Scientist: The target is a bacterial ribosome-associated protein: MREFKLSTEHIELVKLLKLLRIAQTGGHAKIIVEDGEVIRNGEPEFRKRAKLVKGDVLEIMGETIKIV

The starting nanobody, numbered sequentially like the target, is: QVQLQESGGGLVQPGGSLRLSCAASGFLSDDDIMNWVRQAPGEGREWVSSIFWDTGRTYYADSVKGRFTIARDNVKNTLYLLMDSLKSDDTAVYYCARSSRLGSIGSNSYASWGQGTQVTVSS

This is the structural model for those sequences.
Amino acid sequence: MREFKLSTEHIELVKLLKLLRIAQTGGHAKIIVEDGEVIRNGEPEFRKRAKLVKGDVLEIMGETIKIV
Amino acid sequence: QVQLQESGGGLVQPGGSLRLSCAASGFLSDDDIMNWVRQAPGEGREWVSSIFWDTGRTYYADSVKGRFTIARDNVKNTLYLLMDSLKSDDTAVYYCARSSRLGSIGSNSYASWGQGTQVTVSS
Repeated sequence: MREFKLSTEHIELVKLLKLLRIAQTGGHAKIIVEDGEVIRNGEPEFRKRAKLVKGDVLEIMGETIKIV
Repeated sequence: QVQLQESGGGLVQPGGSLRLSCAASGFLSDDDIMNWVRQAPGEGREWVSSIFWDTGRTYYADSVKGRFTIARDNVKNTLYLLMDSLKSDDTAVYYCARSSRLGSIGSNSYASWGQGTQVTVSS
């Protein structure tokens, strides 16, 4: 399990995907989320601008990331 | 405001089939996602399937993949769930729910819910 530490109250999913280098651009992030590749707390997250908060657990392409 | 009403639930034997319907009244936008979510007694909700309203692209939970089919009729504003090869584990109240690909609000929020329809799979 990989951890991502928040420095603020939230981070948008698209920004997280770019920081982790899973997506190169916002358009790339949109494709990833609309392909169903991001599972947030057991359900697909289709909103690239979803606000992720401490405690969220993401599953992306077989990797688990906890927001801390 | 969109109002949702499910129908088509019932009692069926294992291996049987059912078709659920969800009539939507009101406007559905290009960014809307229509979902089936189920809840067994005493348990949390379980996402079942989603369809993008504009493109018809479909998504399924692993537990139902290959057995359930989600579909839509844009003209009648109606969502369907065709359930085949039903098992006792599929027993639940099934809700249709509307969500959106837009938004920056926190956890996964469904904007509208139906009242639910009971599906019981029993031998």

Colleague: All structures and binding outcomes here are predictions, with no measurements behind them.

Scientist: In the binder's CDR3, Ser100 only grazes target Arg47. What does serine 100 to tyrosine do to binding?

Colleague: It impairs predicted binding. The mutant has no reliable pose, so contacts cannot say why.

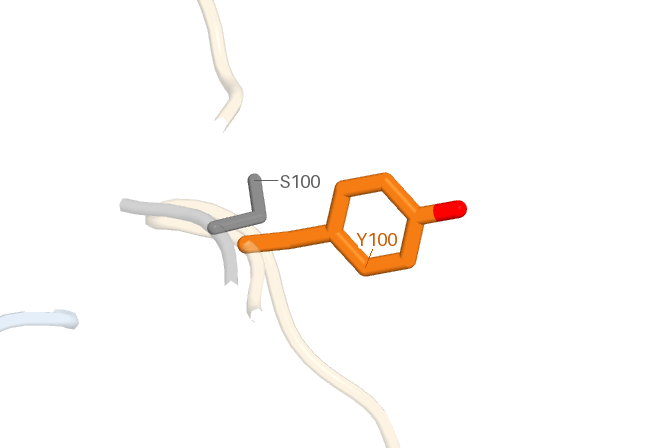
Serine 100 to tyrosine, with the old side chain gray and the new orange; target residues, blue in close-ups, are too distant to appear. Dashes in these pictures mark polar contacts in a single prediction; the text goes by what most predictions agree on, which may be fewer bonds.

Scientist: Binder Arg101 forms a salt bridge with target Glu34, while Ser104 skims target Arg49 and Lys51. Is binding lower or higher after arginine 101 to serine plus serine 104 to glycine?

Colleague: Much lower, by prediction, with no dependable pose. Losing the salt bridge is a plausible cause, though glycine may also loosen the loop.

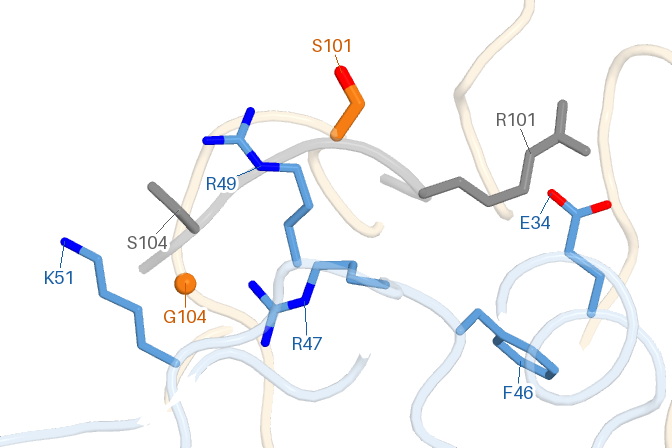
Arginine 101 to serine and serine 104 to glycine, laid onto the parent pose near target Glu34, Arg49 and Lys51.

Scientist: In CDR2, Phe52 rests against target Glu34 and Phe46. What's the verdict on phenylalanine 52 to isoleucine?

Colleague: Unfavorable: weaker predicted binding. Its placement is uncertain, but a branched side chain probably covers this patch less well than a flat ring.

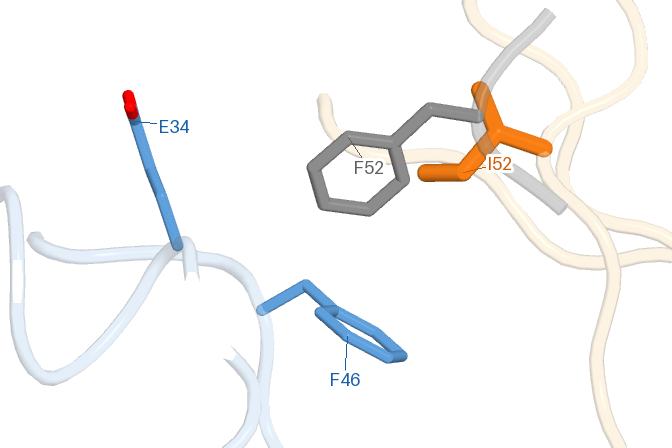
Phenylalanine 52 to isoleucine, beside target Glu34 and Phe46.

Scientist: Back at Ser100, on the fringe of target Arg47, should serine 100 to arginine count as a gain of binding?

Colleague: No, it is predicted to lose binding, and no clear pose emerges. Since tyrosine also fares poorly, bulk may be unwelcome here.

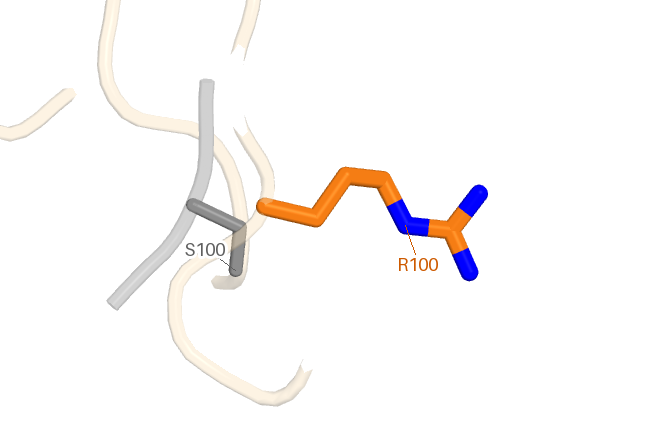
Serine 100 to arginine, with no target residue near enough to draw.

Scientist: In CDR3, Ile105 brushes target Arg47 and Lys51, and the Gly106 backbone hydrogen-bonds to target Arg40. Does isoleucine 105 to aspartate with glycine 106 to aspartate enhance affinity over the parent sequence?

Colleague: No, computed affinity is comparable. Asp105 just reaches target Lys51, Asp106 just reaches Arg47, and the Arg40 bond disappears. Attraction to this basic patch may offset that loss. The parent sequence stays.

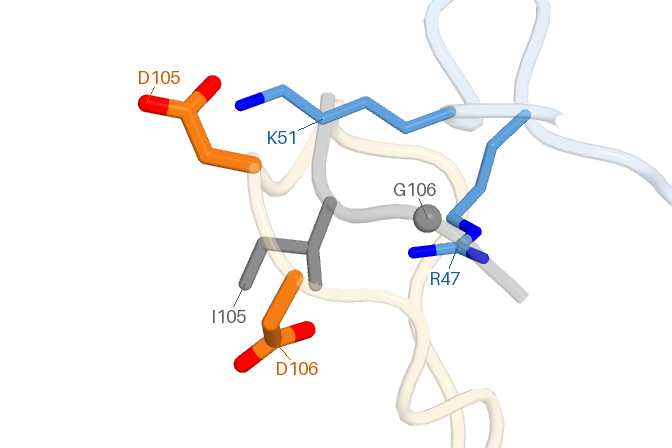
Isoleucine 105 and glycine 106 to aspartate near target Arg47 and Lys51, with the old binder laid onto the new pose.

Scientist: Binder Ser50 lightly touches target Phe46, which Phe52 covers along with target Glu34. What do serine 50 to isoleucine and phenylalanine 52 to tyrosine do?

Colleague: They severely impair predicted binding, leaving no trustworthy pose. Both add bulk, so either could crowd this patch.

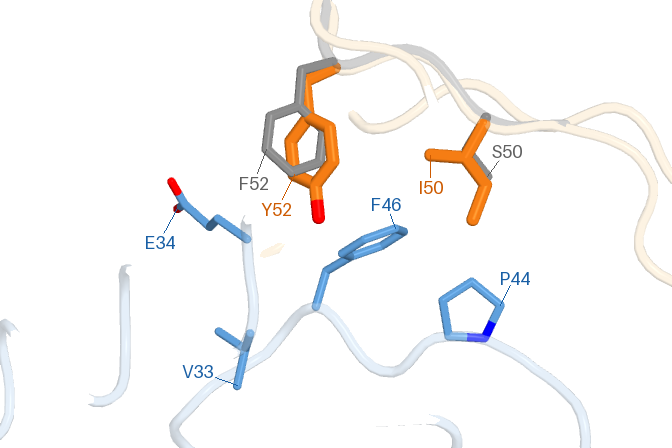
Serine 50 to isoleucine and phenylalanine 52 to tyrosine, laid onto the parent pose near target Glu34, Pro44 and Phe46.

Scientist: Binder Arg101 pairs with target Glu34, and Gly106 bonds to target Arg40. Is binding lower or higher after arginine 101 to aspartate plus glycine 106 to aspartate?

Colleague: Far lower in the prediction, with the pose unresolved. Asp106 is tolerated in the earlier pair, so I suspect the reversed charge facing Glu34.

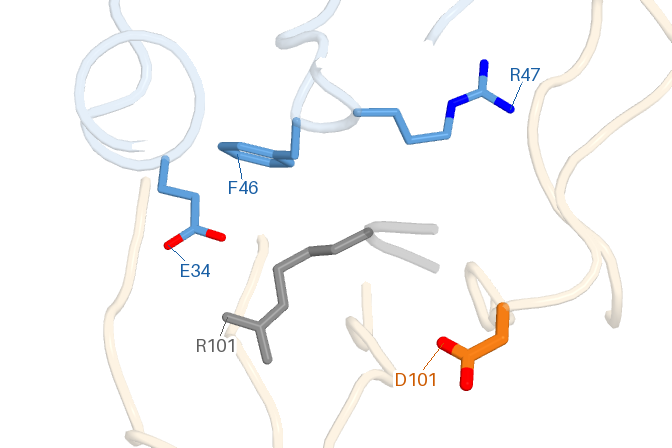
Arginine 101 to aspartate, laid onto the parent pose near target Glu34, Phe46 and Arg47.

Scientist: Take Ile105 again, loosely touching target Arg47 and Lys51, and Gly106, bonded to target Arg40. What's the verdict on isoleucine 105 to tyrosine with glycine 106 to threonine?

Colleague: Indifferent: no real predicted change, so neither is kept. Tyr105 bonds backbone to backbone with target Lys51, and Thr106 meets target Val53, perhaps balancing the lost Arg40 bond.

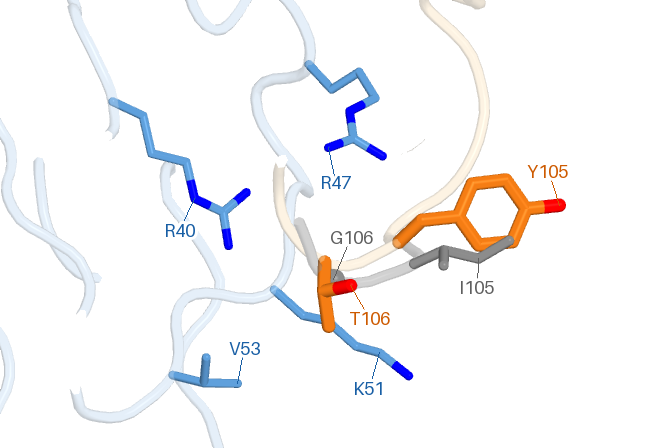
Isoleucine 105 to tyrosine and glycine 106 to threonine, among target Arg40, Arg47, Lys51 and Val53.

Scientist: From those same parent contacts, is isoleucine 105 to serine with glycine 106 to threonine a gain-of-binding mutant?

Colleague: Yes, it gains predicted binding and becomes the parent sequence. Ser105 hydrogen-bonds to target Arg47 through side chain and backbone, and to the target's Lys51 backbone. Thr106 keeps the Arg40 bond and lies against target Lys51 and Val53. Binder Ser104 now meets target Arg49, and the Ser107 backbone bonds to Arg47. Only position 105 differs from the previous mutant, so small, polar serine probably lets the loop settle closer.

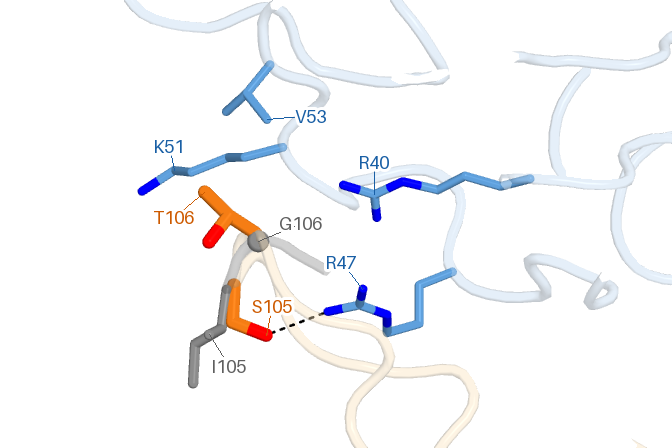
Isoleucine 105 to serine and glycine 106 to threonine, among target Arg40, Arg47, Lys51 and Val53.

Scientist: In CDR2, Tyr59 bonds to the target's Glu34 backbone and contacts its Glu34, Gly36 and Phe46. Binder Arg101 still pairs with Glu34. Does tyrosine 59 to phenylalanine with arginine 101 to glutamate enhance affinity?

Colleague: No, predicted affinity is greatly diminished, with no credible pose. One mutation removes a hydrogen-bonding hydroxyl and the other brings like charges together; either could be responsible.

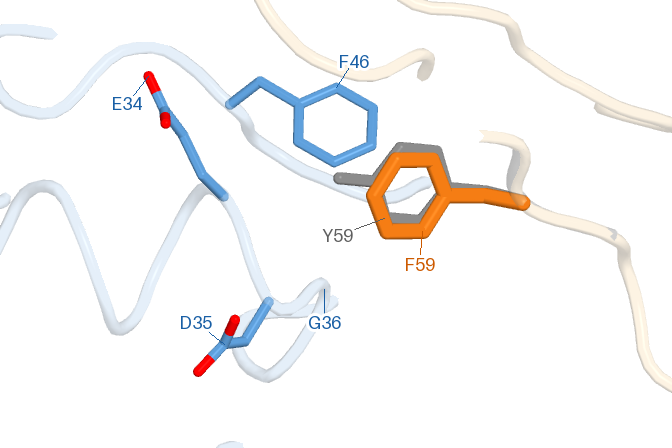
Tyrosine 59 to phenylalanine, laid onto the parent pose near target Glu34, Asp35, Gly36 and Phe46.

Scientist: In CDR3, Ser99 has no lasting target contact, and Ser104 leans on target Arg49. Briefly, what is the expected effect of serine 99 to aspartate plus serine 104 to glutamate?

Colleague: They are expected to enhance binding, and both carry forward. Asp99 forms a salt bridge with target Arg47, and Glu104 with Arg49. Binder Ser50 now packs against target Phe46 and Asn108 bonds to target Arg40, although Ser105 loses its backbone bond to Arg47. Acids seem to suit these arginines, but neither mutation can take sole credit.

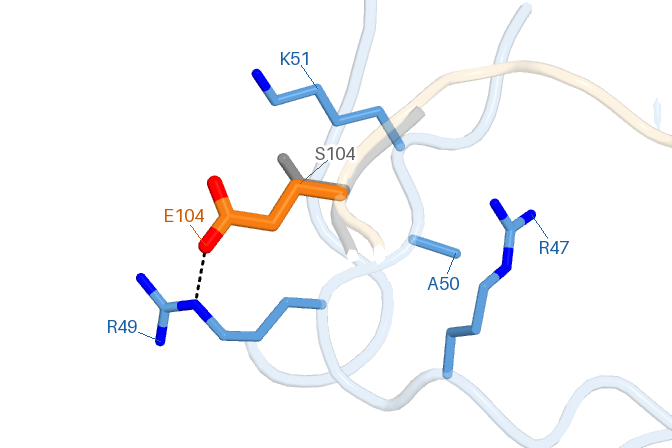
Serine 104 to glutamate, near target Arg47, Arg49, Ala50 and Lys51.

Scientist: In CDR1, Ile33 sits against target Phe46. Does isoleucine 33 to valine improve affinity over the parent sequence?

Colleague: Yes, modelled affinity is enhanced, and valine is kept. It still touches Phe46, and binder Arg101 now does too. Trimming one carbon may let the neighbors fit better around that ring.

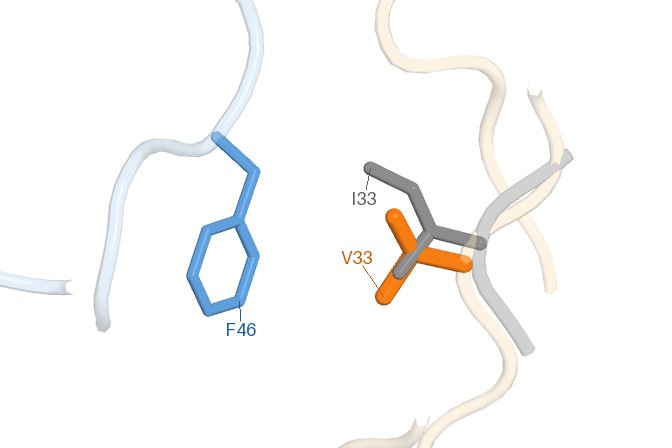
Isoleucine 33 to valine, beside target Phe46.

Scientist: In CDR2, Arg57 bonds to the target's Glu34 backbone and pairs with its Asp35. In CDR3, Asn108 bonds to target Arg40 and Asn41. What do arginine 57 to asparagine and asparagine 108 to histidine do?

Colleague: They impair predicted binding. Asn57 makes no stable contact. His108 rests on Arg40 and bonds to target Asn41 and Asp56, while binder Ser107 loses a backbone bond to Arg40. The new contacts apparently cannot repay the losses, including the salt bridge.

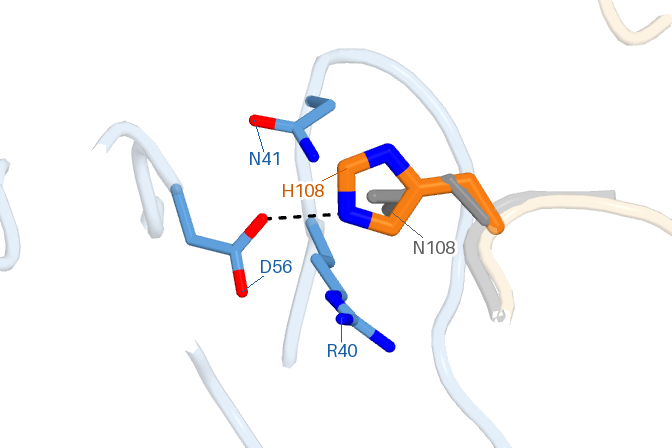
Asparagine 108 to histidine, near target Arg40, Asn41 and Asp56.

Scientist: Binder Glu104 currently lies along target Arg49. Is binding lower or higher after glutamate 104 to proline?

Colleague: Predicted binding is much lower. Pro104 contacts target Lys51 instead. Binder Asn108 gains contacts with target Arg40 but leaves Asn41, Thr106 leaves target His10, and Ser107 loses its Arg40 bond. Proline's rigid backbone probably distorts the loop.

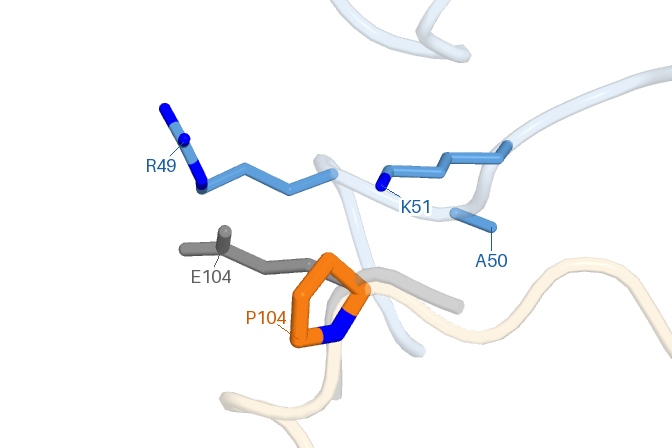
Glutamate 104 to proline, near target Arg49, Ala50 and Lys51.

Scientist: Binder Val33 touches target Phe46, and Ser105 bonds to target Arg47 and Lys51. What's the verdict on valine 33 to isoleucine with serine 105 to tyrosine?

Colleague: Unfavorable: far weaker predicted binding. Ile33 still meets Phe46, but binder Arg101 no longer does. Tyr105 keeps the Lys51 bond yet merely leans on Arg47, while Thr106 loses target His10 and Ser107 its bond to target Arg40. Undoing valine probably costs something, and bulky tyrosine likely adds to it.

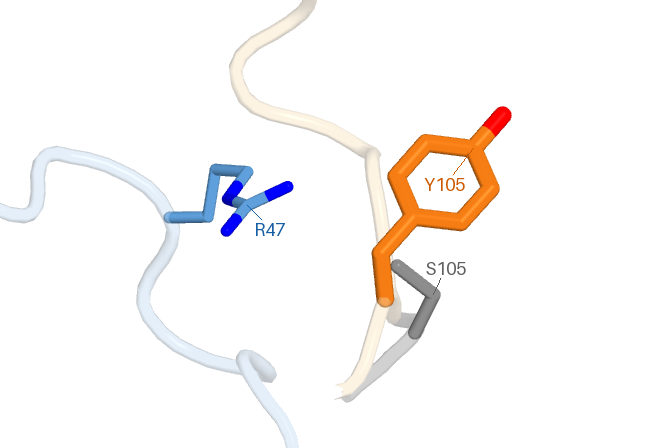
Serine 105 to tyrosine, beside target Arg47.

Scientist: Binder Thr106 contacts target His10, Lys51 and Val53 and bonds to Arg40, with Val33 on target Phe46. Is valine 33 to isoleucine plus threonine 106 to serine a gain?

Colleague: No, it loses predicted binding. Ile33 retains Phe46, and Ser106 retains only Arg40 and Lys51. Binder Ser105 regains a backbone bond to target Arg47, but Arg101 leaves Phe46, and Ser107 and Asn108 lose their Arg40 bonds. Threonine's methyl may matter, though restoring isoleucine could explain the decline alone.

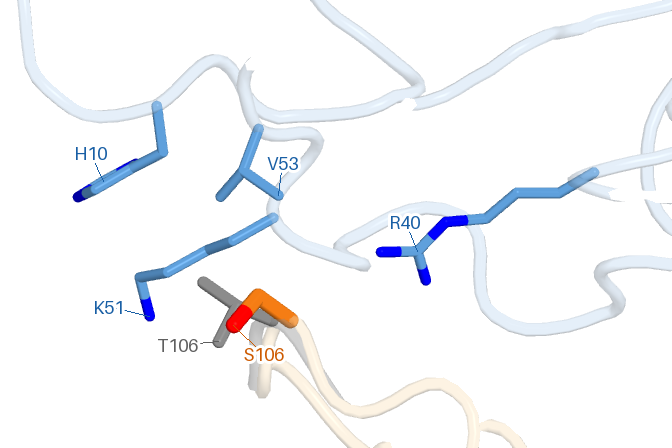
Threonine 106 to serine, among target His10, Arg40, Lys51 and Val53.

Scientist: Binder Ser100 grazes target Arg47, and Glu104 rests on target Arg49. What should I expect from serine 100 to asparagine with glutamate 104 to threonine?

Colleague: They are expected to have essentially no effect, so the parent sequence stays. Both contacts persist; binder Ser105 gains a backbone bond to Arg47 while Thr106 loses target His10. Position 104 apparently need not be acidic.

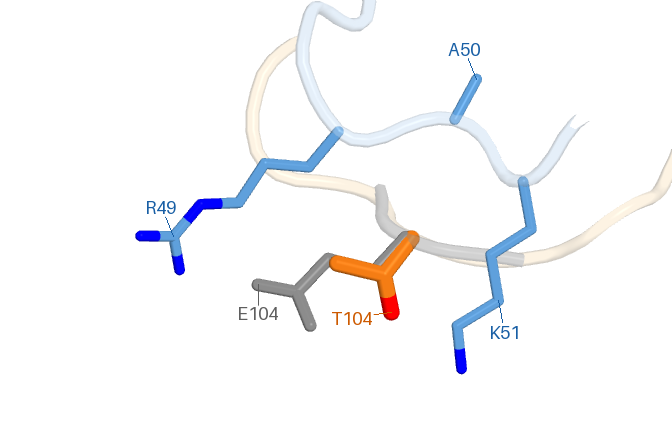
Glutamate 104 to threonine, near target Arg49, Ala50 and Lys51.

Scientist: Binder Ser105 bonds to target Arg47 and Lys51, and Asn108 to target Arg40 and Asn41. Does serine 105 to tyrosine with asparagine 108 to alanine enhance affinity?

Colleague: No, computed affinity is sharply diminished. Tyr105 lies against Arg47, Ala108 hardly reaches it, and neither makes those hydrogen bonds. Binder Ser107 also loses its Arg40 bond. Together they probably dismantle the loop's polar network.

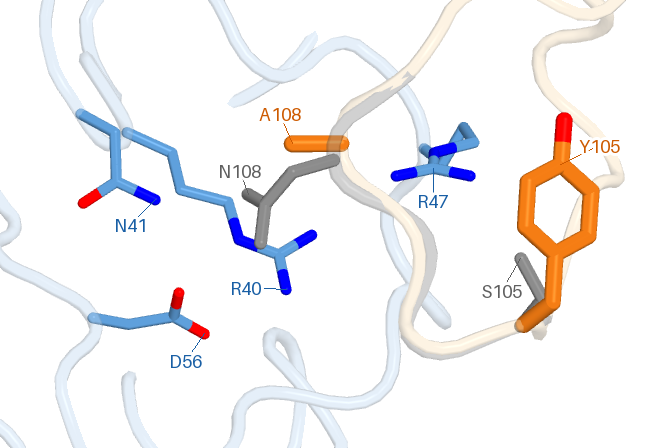
Serine 105 to tyrosine and asparagine 108 to alanine, near target Arg40, Asn41, Arg47 and Asp56.

Scientist: Which design is best overall?

Colleague: The one carrying Val33, Asp99, Glu104, Ser105 and Thr106, predicted to bind far better than the start, with a confidently modelled interface: QVQLQESGGGLVQPGGSLRLSCAASGFLSDDDVMNWVRQAPGEGREWVSSIFWDTGRTYYADSVKGRFTIARDNVKNTLYLLMDSLKSDDTAVYYCARDSRLGESTSNSYASWGQGTQVTVSS

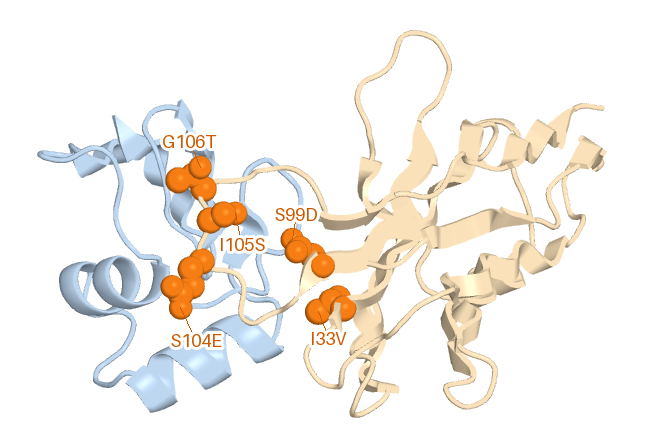
The whole final complex, target pale blue and binder pale orange, with side chains that differ from the start as orange spheres.

Scientist: What does this target want from a binder?

Colleague: The predictions favor a snug fit around target Phe46, supplied by binder Val33, a small Ser50, aromatic Phe52 and Tyr59, and Arg101. The target's acidic side suits positive charges and hydrogen-bond donors: binder Arg57 pairs with Asp35 and joins Tyr59 in bonding to the Glu34 backbone. Framework Arg45 and Trp47 and CDR3 Tyr110 engage target Glu43, though no mutant tests them.

Against the target's basic Arg40, Arg47, Arg49 and Lys51, they favor a closely hydrogen-bonded CDR3, with small polar Ser105, branched Thr106, the Ser107 backbone and the Asn108 amide. Asp99 and Glu104 help as a pair, although their salt bridges do not persist in the final model.

They disfavor bulky residues at 100, proline at 104 and tyrosine in place of Ser105. Every mutant replacing Phe52 or Arg101 also fares worse, though Arg101 is never changed alone.